Binding the hydrophobic surface and strand edge of ferrous iron transport protein A

On ferrous iron transport protein A from Sphingomonas, the binder covered a surface made of a short N-terminal helix, a hydrophobic patch and an exposed strand edge, bordered by loops bearing charged residues. All structures and binding changes described here were predicted by computation, not observed in experiments.

Target sequence: MHDADALLDRPRELGARTSVCRADGTDVPVRLRLLGYDNCEFESDYPFAIGDRVSIRLYRMGYIRARVTVRQGNVVEAEFVKDCPV

Starting minibinder, 73 residues: SPSDYARVILEAGGKRLFMSFPKENVASESDARELLNLFIDEDFEVEKIEDGNIRRYIFRSKSGNVTFIIIED

The predicted pose of the binder on its target:
């Protein structure tokens, strides 16, 4: 075990304020807690539903597309999707 | 505008993470390092390879390699 996969399996703790854009274009303020390679966790009181398609806003106006997979209280997990643009 | 965005792919160990960023925010090696640091806090040596509208930054460490692929359309 010597490759970067082992490093990428450890989510980064961020604690950063950002937004999550819903499929209807609504931006929801969140606190991004963990950023992993395959998924992330964020905190929000907004009632995200499992299966929701969202865009996770990154710093410098970047984003990652994801799908909500878990919600427990105000903690939401989302799995990154493979939307390969042409 | 949306035409000012680049596709950014972080590739390691056969996995790919797809992102999008404004072109000006991924224009330099320094930008690529900062983005990589969102995911991994490690010192990397870097090699840049350019081929047309595709730039690759190959980040190498003792723990392995991570490639940052930037595609500008």
């Amino acid at each position: 075990m010597h490759d970067a996969d082992a490093l990428l399996d450890r989510p980064r703790e961020l604690g950063a304020r950002t937004s999550v854009c819903r499929a209807d274009g609504t931006d929801v303020p969140v606190r991004l807690r963990l950023l992993g390679y395959d998924n992330c966790e964020f905190e929000s009181d907004y009632p995200f539903a499992i299966g929701d398609r969202v865009s996770i806003r990154l710093y410098r106006m970047g984003y990652i597309r994801a799908r909500v997979t878990v919600r427990q209280g105000n903690v939401v997990e989302a799995e990154f999707v493979k939307d390969c643009p042409v | 505008s949306p035409s000012d965005y680049a596709r950014v792919i972080l590739e390691a160990g056969g996995k790919r993470l797809f992102m999008s960023f404004p072109k000006e925010n991924v224009a330099s090696e320094s930008d690529a390092r900062e983005l990589l640091n969102l995911f991994i806090d490690e010192d990397f040596e870097v090699e840049k390879i350019e081929d047309g509208n595709i730039r690759r930054y190959i980040f190498r460490s003792k723990s392995g390699n991570v490639t940052f692929i930037i595609i500008e359309d």

The binder's second strand paired with the target's backbone at Tyr63, its first two strands met the target's Tyr37, and its second helix lay against the target's Leu35, Tyr59 and Arg60. Each design was made from the baseline, the best design up to that point, and compared with it.

The predicted effect of F18H and F21D on binding was a large reduction. The binder's Phe18 had rested on the target's Lys82 and Cys84, and its Phe21 on Leu58 and Gly62. The variant could not be placed reliably. Burying a carboxylate beside leucine may have been costly, but the two mutations were not separated.

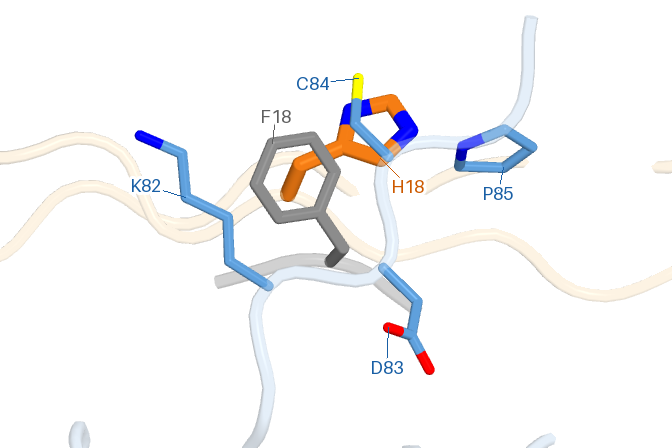
F18H is overlaid on the earlier pose, with the old side chain gray, the new one orange, and target residues Lys82, Asp83, Cys84 and Pro85 blue. The close-ups each come from a single predicted structure, whose polar contacts are dashed; the description keeps to bonds found in a majority of the models.

L10K was judged likely to be highly detrimental to binding. Leu10, in the binder's first strand, had lain against the target's Tyr37 and hydrogen-bonded to it through the backbone. No dependable pose emerged with lysine, whose charge probably suited this aromatic contact poorly.

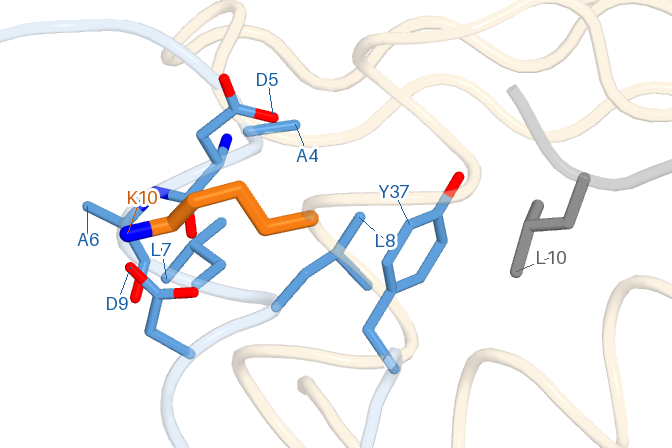
L10K is overlaid on the earlier pose near the target's Leu8, Asp9 and Tyr37.

Carrying L17I and F18E, the binder formed a predicted interaction that roughly matched the baseline's. Its Ile17 kept the target's Tyr37 and Phe80 and exchanged Ile64 for Leu8, while its Glu18 only grazed the surface. Some neighboring contacts with the target's Tyr37 were lost, perhaps offset by gains on the target's helix. Neither mutation was kept.

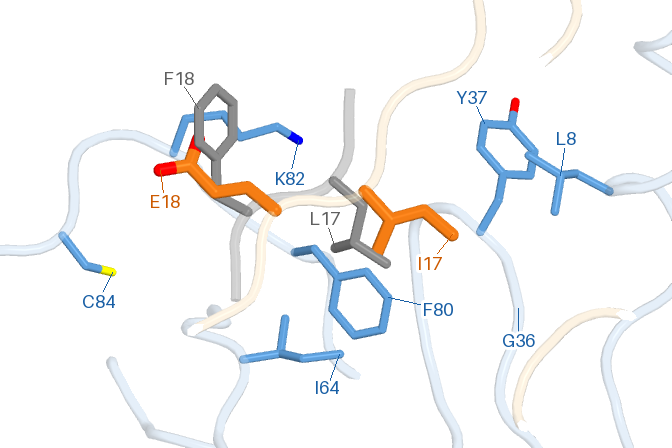
L17I and F18E are shown with the target's Leu8, Tyr37, Ile64, Phe80 and Lys82.

When L38V and V66K were introduced, the modelled complex was weaker. Val38, in the binder's second helix, still met the target's Tyr59, while position 66 lost a faint contact with the target's Ala4. The binder shifted, giving up hydrogen bonds to the target's Tyr37 and a salt bridge to Arg60. Either mutation could have been responsible.

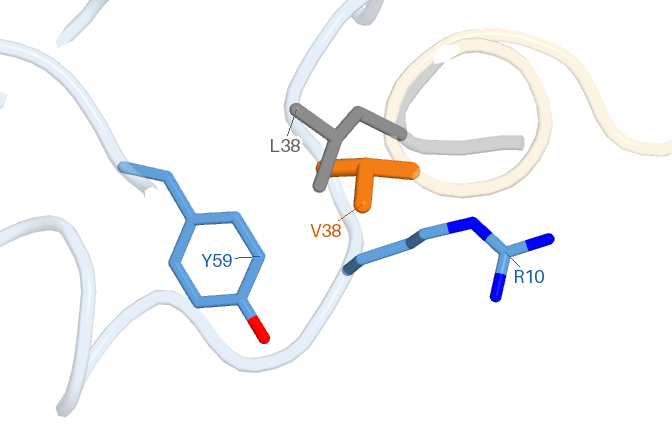
L38V is shown near the target's Arg10 and Tyr59, with the old binder overlaid on the new pose.

Given F18E and A27E, binding was expected to be essentially unaltered, and the baseline stood. The binder's Glu18 lay against the target's Asp83 despite their like charges, and its position 27 made no lasting contact before or after. The aromatic ring at binder position 18 again appeared dispensable.

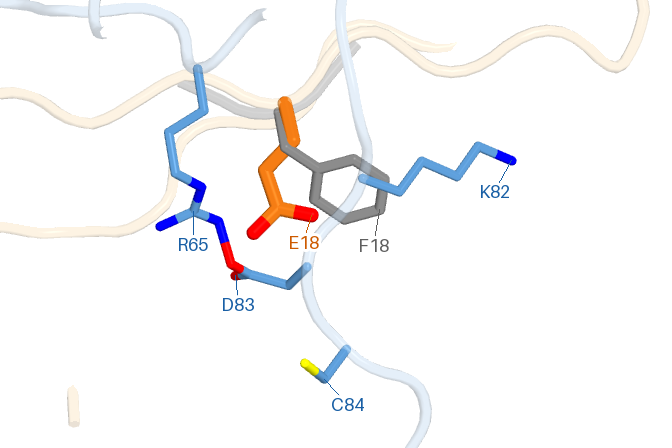
F18E is shown with the target's Arg65, Lys82, Asp83 and Cys84.

The computed effect of F21M and N65K on binding was a reduction. Binder residue 21 left the target's Leu58 and Gly62 for Met61, and the new Lys65 reached the target's Asp5 and Leu7. Lost packing and a lost salt bridge at the target's Arg60 may have outweighed these gains, though neither mutation could be singled out.

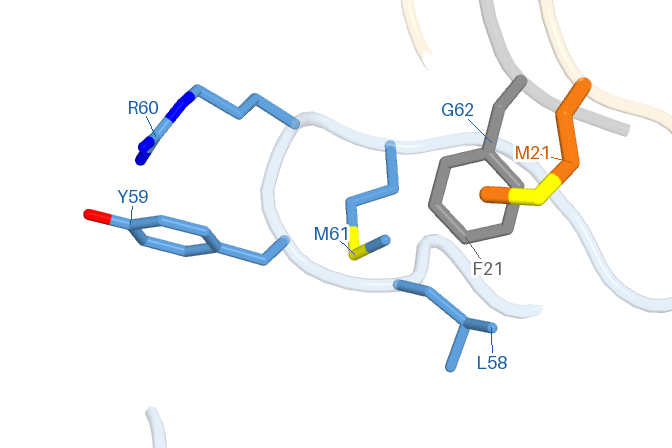
F21M is shown beside target residues Leu58 through Gly62.

D31E was predicted to be about neutral for binding and was not retained. In the binder's second helix, glutamate preserved aspartate's salt bridge with the target's Arg60 and added some packing against it. The flexible arginine apparently accommodated either length of acid.

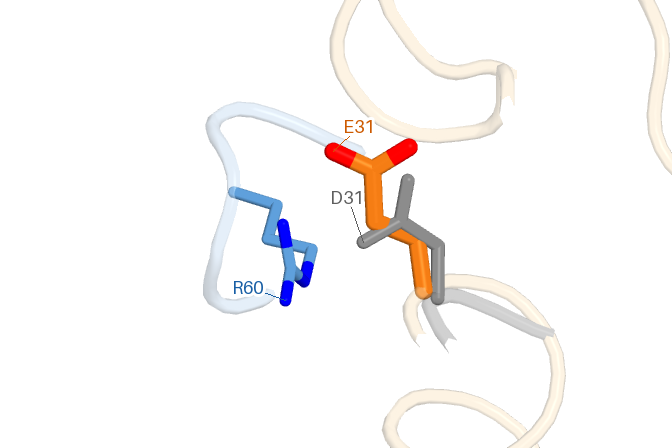
D31E is shown with the target's Arg60.

With G13L and S63A, the binder's modelled interaction was far weaker than the baseline's, and no pose was trustworthy. In the binder's loops, Gly13 had brushed the target's Asp5, while Ser63 had touched the target's Leu7 and shared a backbone hydrogen bond with Asp3. Alanine could in principle keep that bond, so the contacts left the loss unexplained.

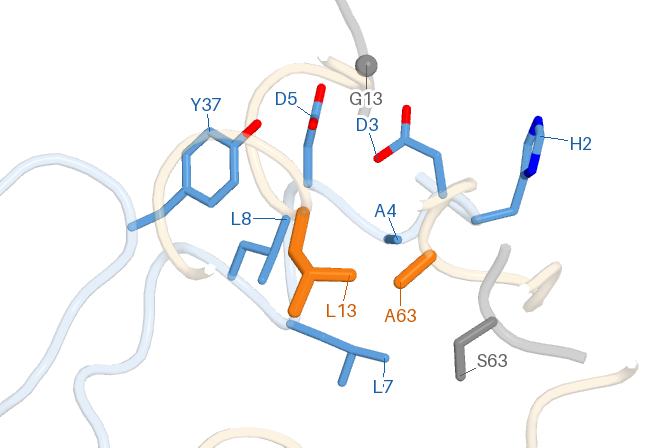
S63A and G13L are overlaid on the earlier pose near the target's Asp3, Asp5, Leu7 and Leu8.

When D41S and G64I were introduced, the predicted complex was tighter, and this design became the baseline. Binder residue 41 remained at the fringe of the target's Arg12. Where the binder's Gly64 had only skimmed the target, isoleucine packed against Ala4, Leu7 and Leu8 of the target's helix. Covering that nonpolar face was a plausible source of the gain, although G64I was not tested alone.

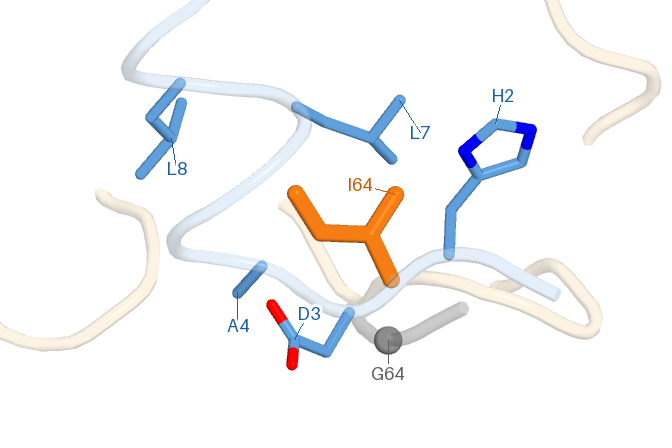
G64I is shown with the target's Ala4, Leu7 and Leu8.

Given L38F, the model expected greatly diminished binding. The binder's Leu38 had sat against the target's Tyr59, and the variant found no convincing placement. The larger, rigid ring probably did not fit between the binder's helix and the target.

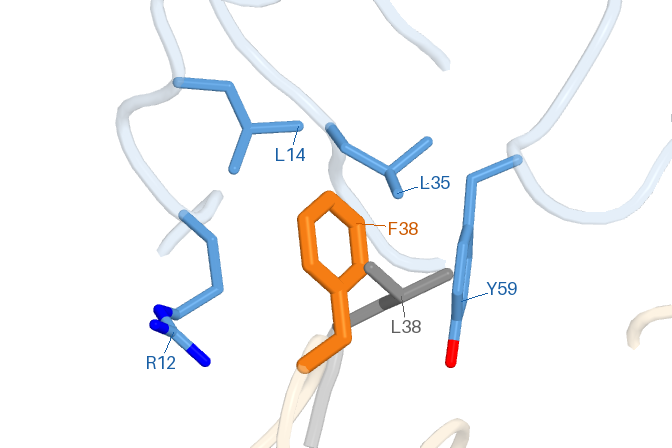
L38F is overlaid on the earlier pose among the target's Arg12, Leu14, Leu35 and Tyr59.

The effect of S20L was a reduction in predicted binding. Like serine, leucine in the binder's second strand paired with the backbone of the target's Tyr63 and lay against that residue. These unchanged contacts did not account for the decline.

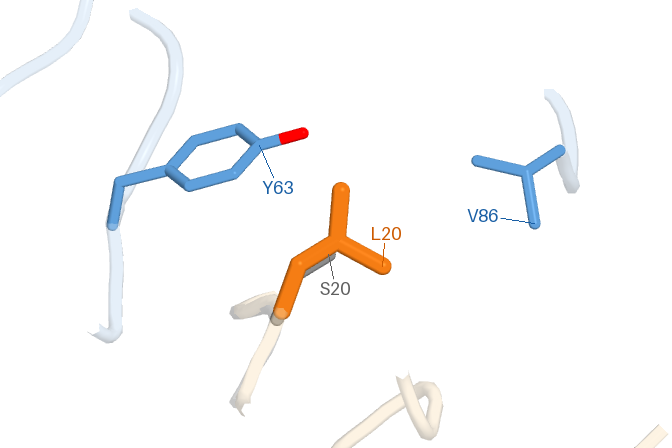
S20L is shown with the target's Tyr63 and Val86.

F21M, now on its own, was predicted to benefit binding and was carried forward. The methionine kept the target's Gly62 and traded Leu58 for Tyr59, while the binder's Phe39 and Ile40 gained the target's Ile64 and Tyr37, respectively. A more flexible side chain may have let these neighbors settle. The earlier loss with this mutation could therefore have reflected N65K or the different baseline.

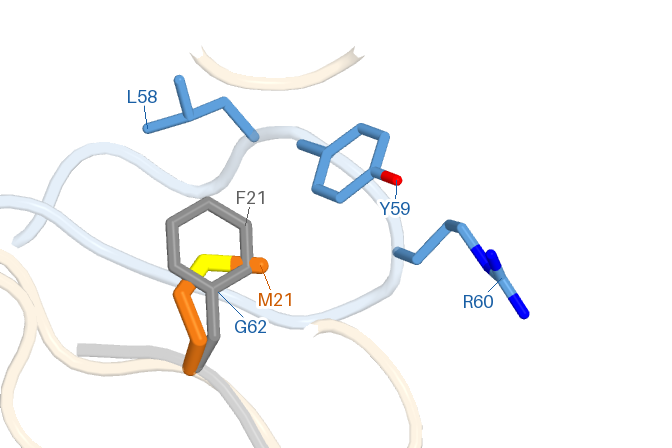
F21M is shown with the target's Leu58, Tyr59, Arg60 and Gly62.

Carrying G13E and M21A, the binder formed a stronger predicted interaction, and both mutations entered the baseline. Its Glu13 packed against the target's Ala4 and Leu8, where glycine had made little contact, despite the like charge of the target's Asp5 nearby. Its Ala21 scarcely reached the target, but its second helix gained contacts with the target's Leu58 and Met61 as its Tyr5 and Pro22 let go of Met61. The smaller side chain may have made room for the helix, though both mutations could have contributed.

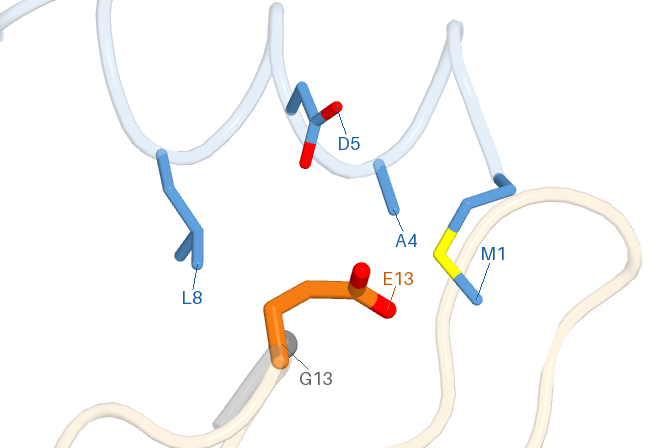
G13E is shown with the target's Ala4, Asp5 and Leu8.

When S20Y was introduced, the modelled complex was about as tight as before, and serine was retained. Tyrosine preserved the pairing with the target's Tyr63 and reached Arg65, and the binder's Arg7 gained a salt bridge to the target's Asp83. The added contacts brought no evident advantage.

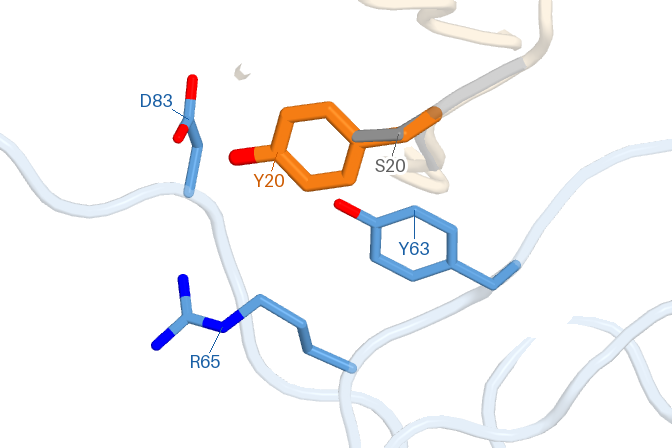
S20Y is shown with the target's Tyr63, Arg65 and Asp83.

Given L17A, binding was expected to fall sharply. Leu17, in the binder's second strand, had lain against the target's Tyr37 and Phe80, whereas alanine touched the target's Ile64 instead. Since isoleucine had been tolerated earlier, the aromatic pair seemed to need a sizeable hydrophobic partner.

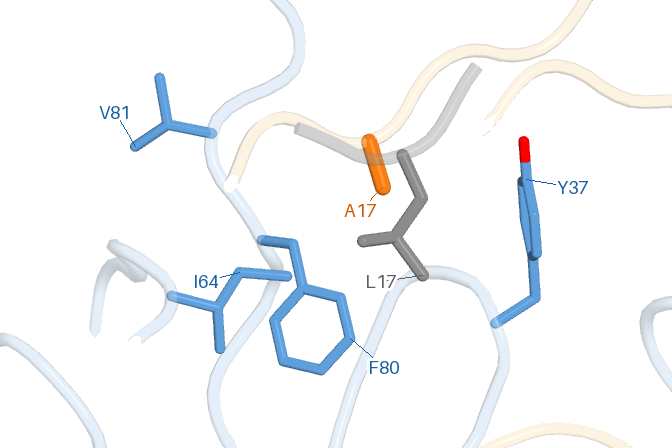
L17A is shown with the target's Tyr37, Ile64 and Phe80.

The computed effect of F39H and S41Q was a large loss of binding, with no reliable pose. The binder's Phe39 had nestled among the target's Leu35, Leu58 and Ile64, while its Ser41 hardly met the target's Arg12. A polar histidine in that hydrophobic patch was a plausible cause, but it was not tested separately.

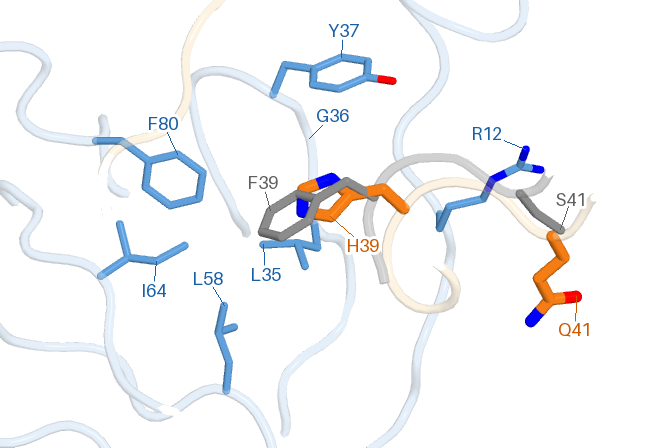
F39H and S41Q are overlaid on the earlier pose near the target's Arg12, Leu35, Leu58 and Ile64.

S20Y and A21M together were predicted to be strongly detrimental. The binder's Tyr20 again met the target's Tyr63 and Arg65, and its Met21 touched Gly62, but its second helix lost the recently gained packing on the target's Leu58 and Met61. Because S20Y alone had been neutral, the result pointed to A21M, at least alongside tyrosine. Methionine had improved on phenylalanine, yet here seemed to obstruct an approach that alanine allowed.

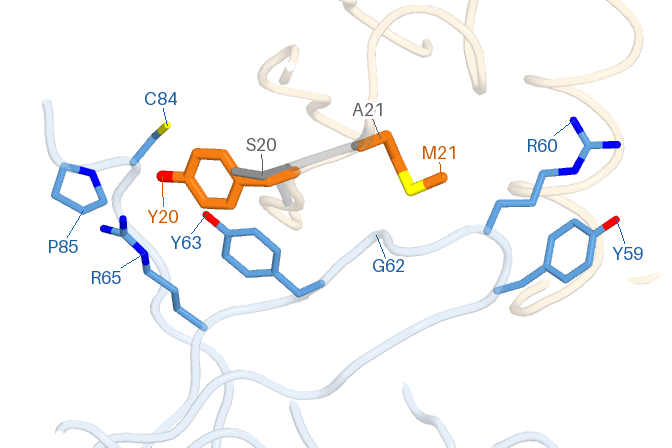
S20Y and A21M are shown with the target's Tyr59, Gly62, Tyr63 and Arg65.

With Y5W and I64G, the binder's predicted interaction was weaker than the baseline's. Tryptophan in its first strand kept tyrosine's contact with the target's Tyr63, while glycine gave up the target's Ala4, Leu7 and Leu8. This agreed with a useful role for the binder's Ile64, although a cost from Y5W could not be excluded.

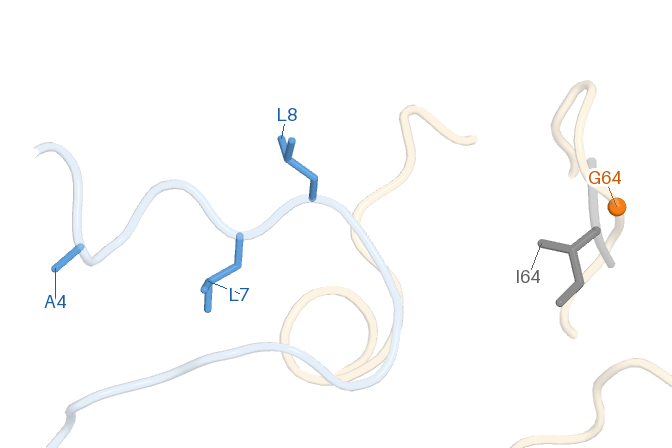
I64G is shown with the target's Ala4, Leu7 and Leu8.

The best design overall differed from the start by G13E, F21A, D41S and G64I. It was predicted to bind far better than the starting binder, through a confidently modelled interface.

Final sequence: SPSDYARVILEAEGKRLFMSAPKENVASESDARELLNLFISEDFEVEKIEDGNIRRYIFRSKSINVTFIIIED

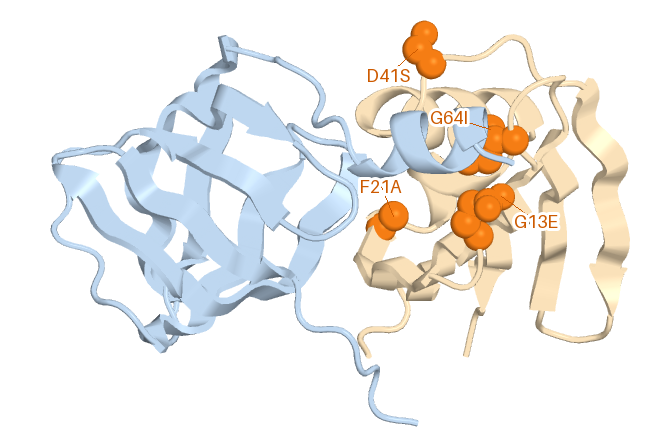
The final complex is shown with the target pale blue, the binder pale orange and the side chains that differ from the start as orange spheres.

The predictions favored a binder with well-fitted hydrophobic side chains: Leu10 against the target's Tyr37, leucine or isoleucine at 17 against the target's Tyr37 and Phe80, Leu38 on the target's Leu58 and Met61, and Phe39 among the target's Leu35, Leu58 and Ile64. The better designs also covered the target's N-terminal helix with the binder's Ile64 and Glu13, and the best kept binder position 21 small. At binder position 20, serine or tyrosine served the strand pairing, while position 18 tolerated glutamate and position 31 either acid. The predictions disfavored lysine at binder position 10, truncation at 17, leucine at 20 and phenylalanine at 38, and, less certainly because the mutations came in pairs, a charge at 21 or a polar ring at 39.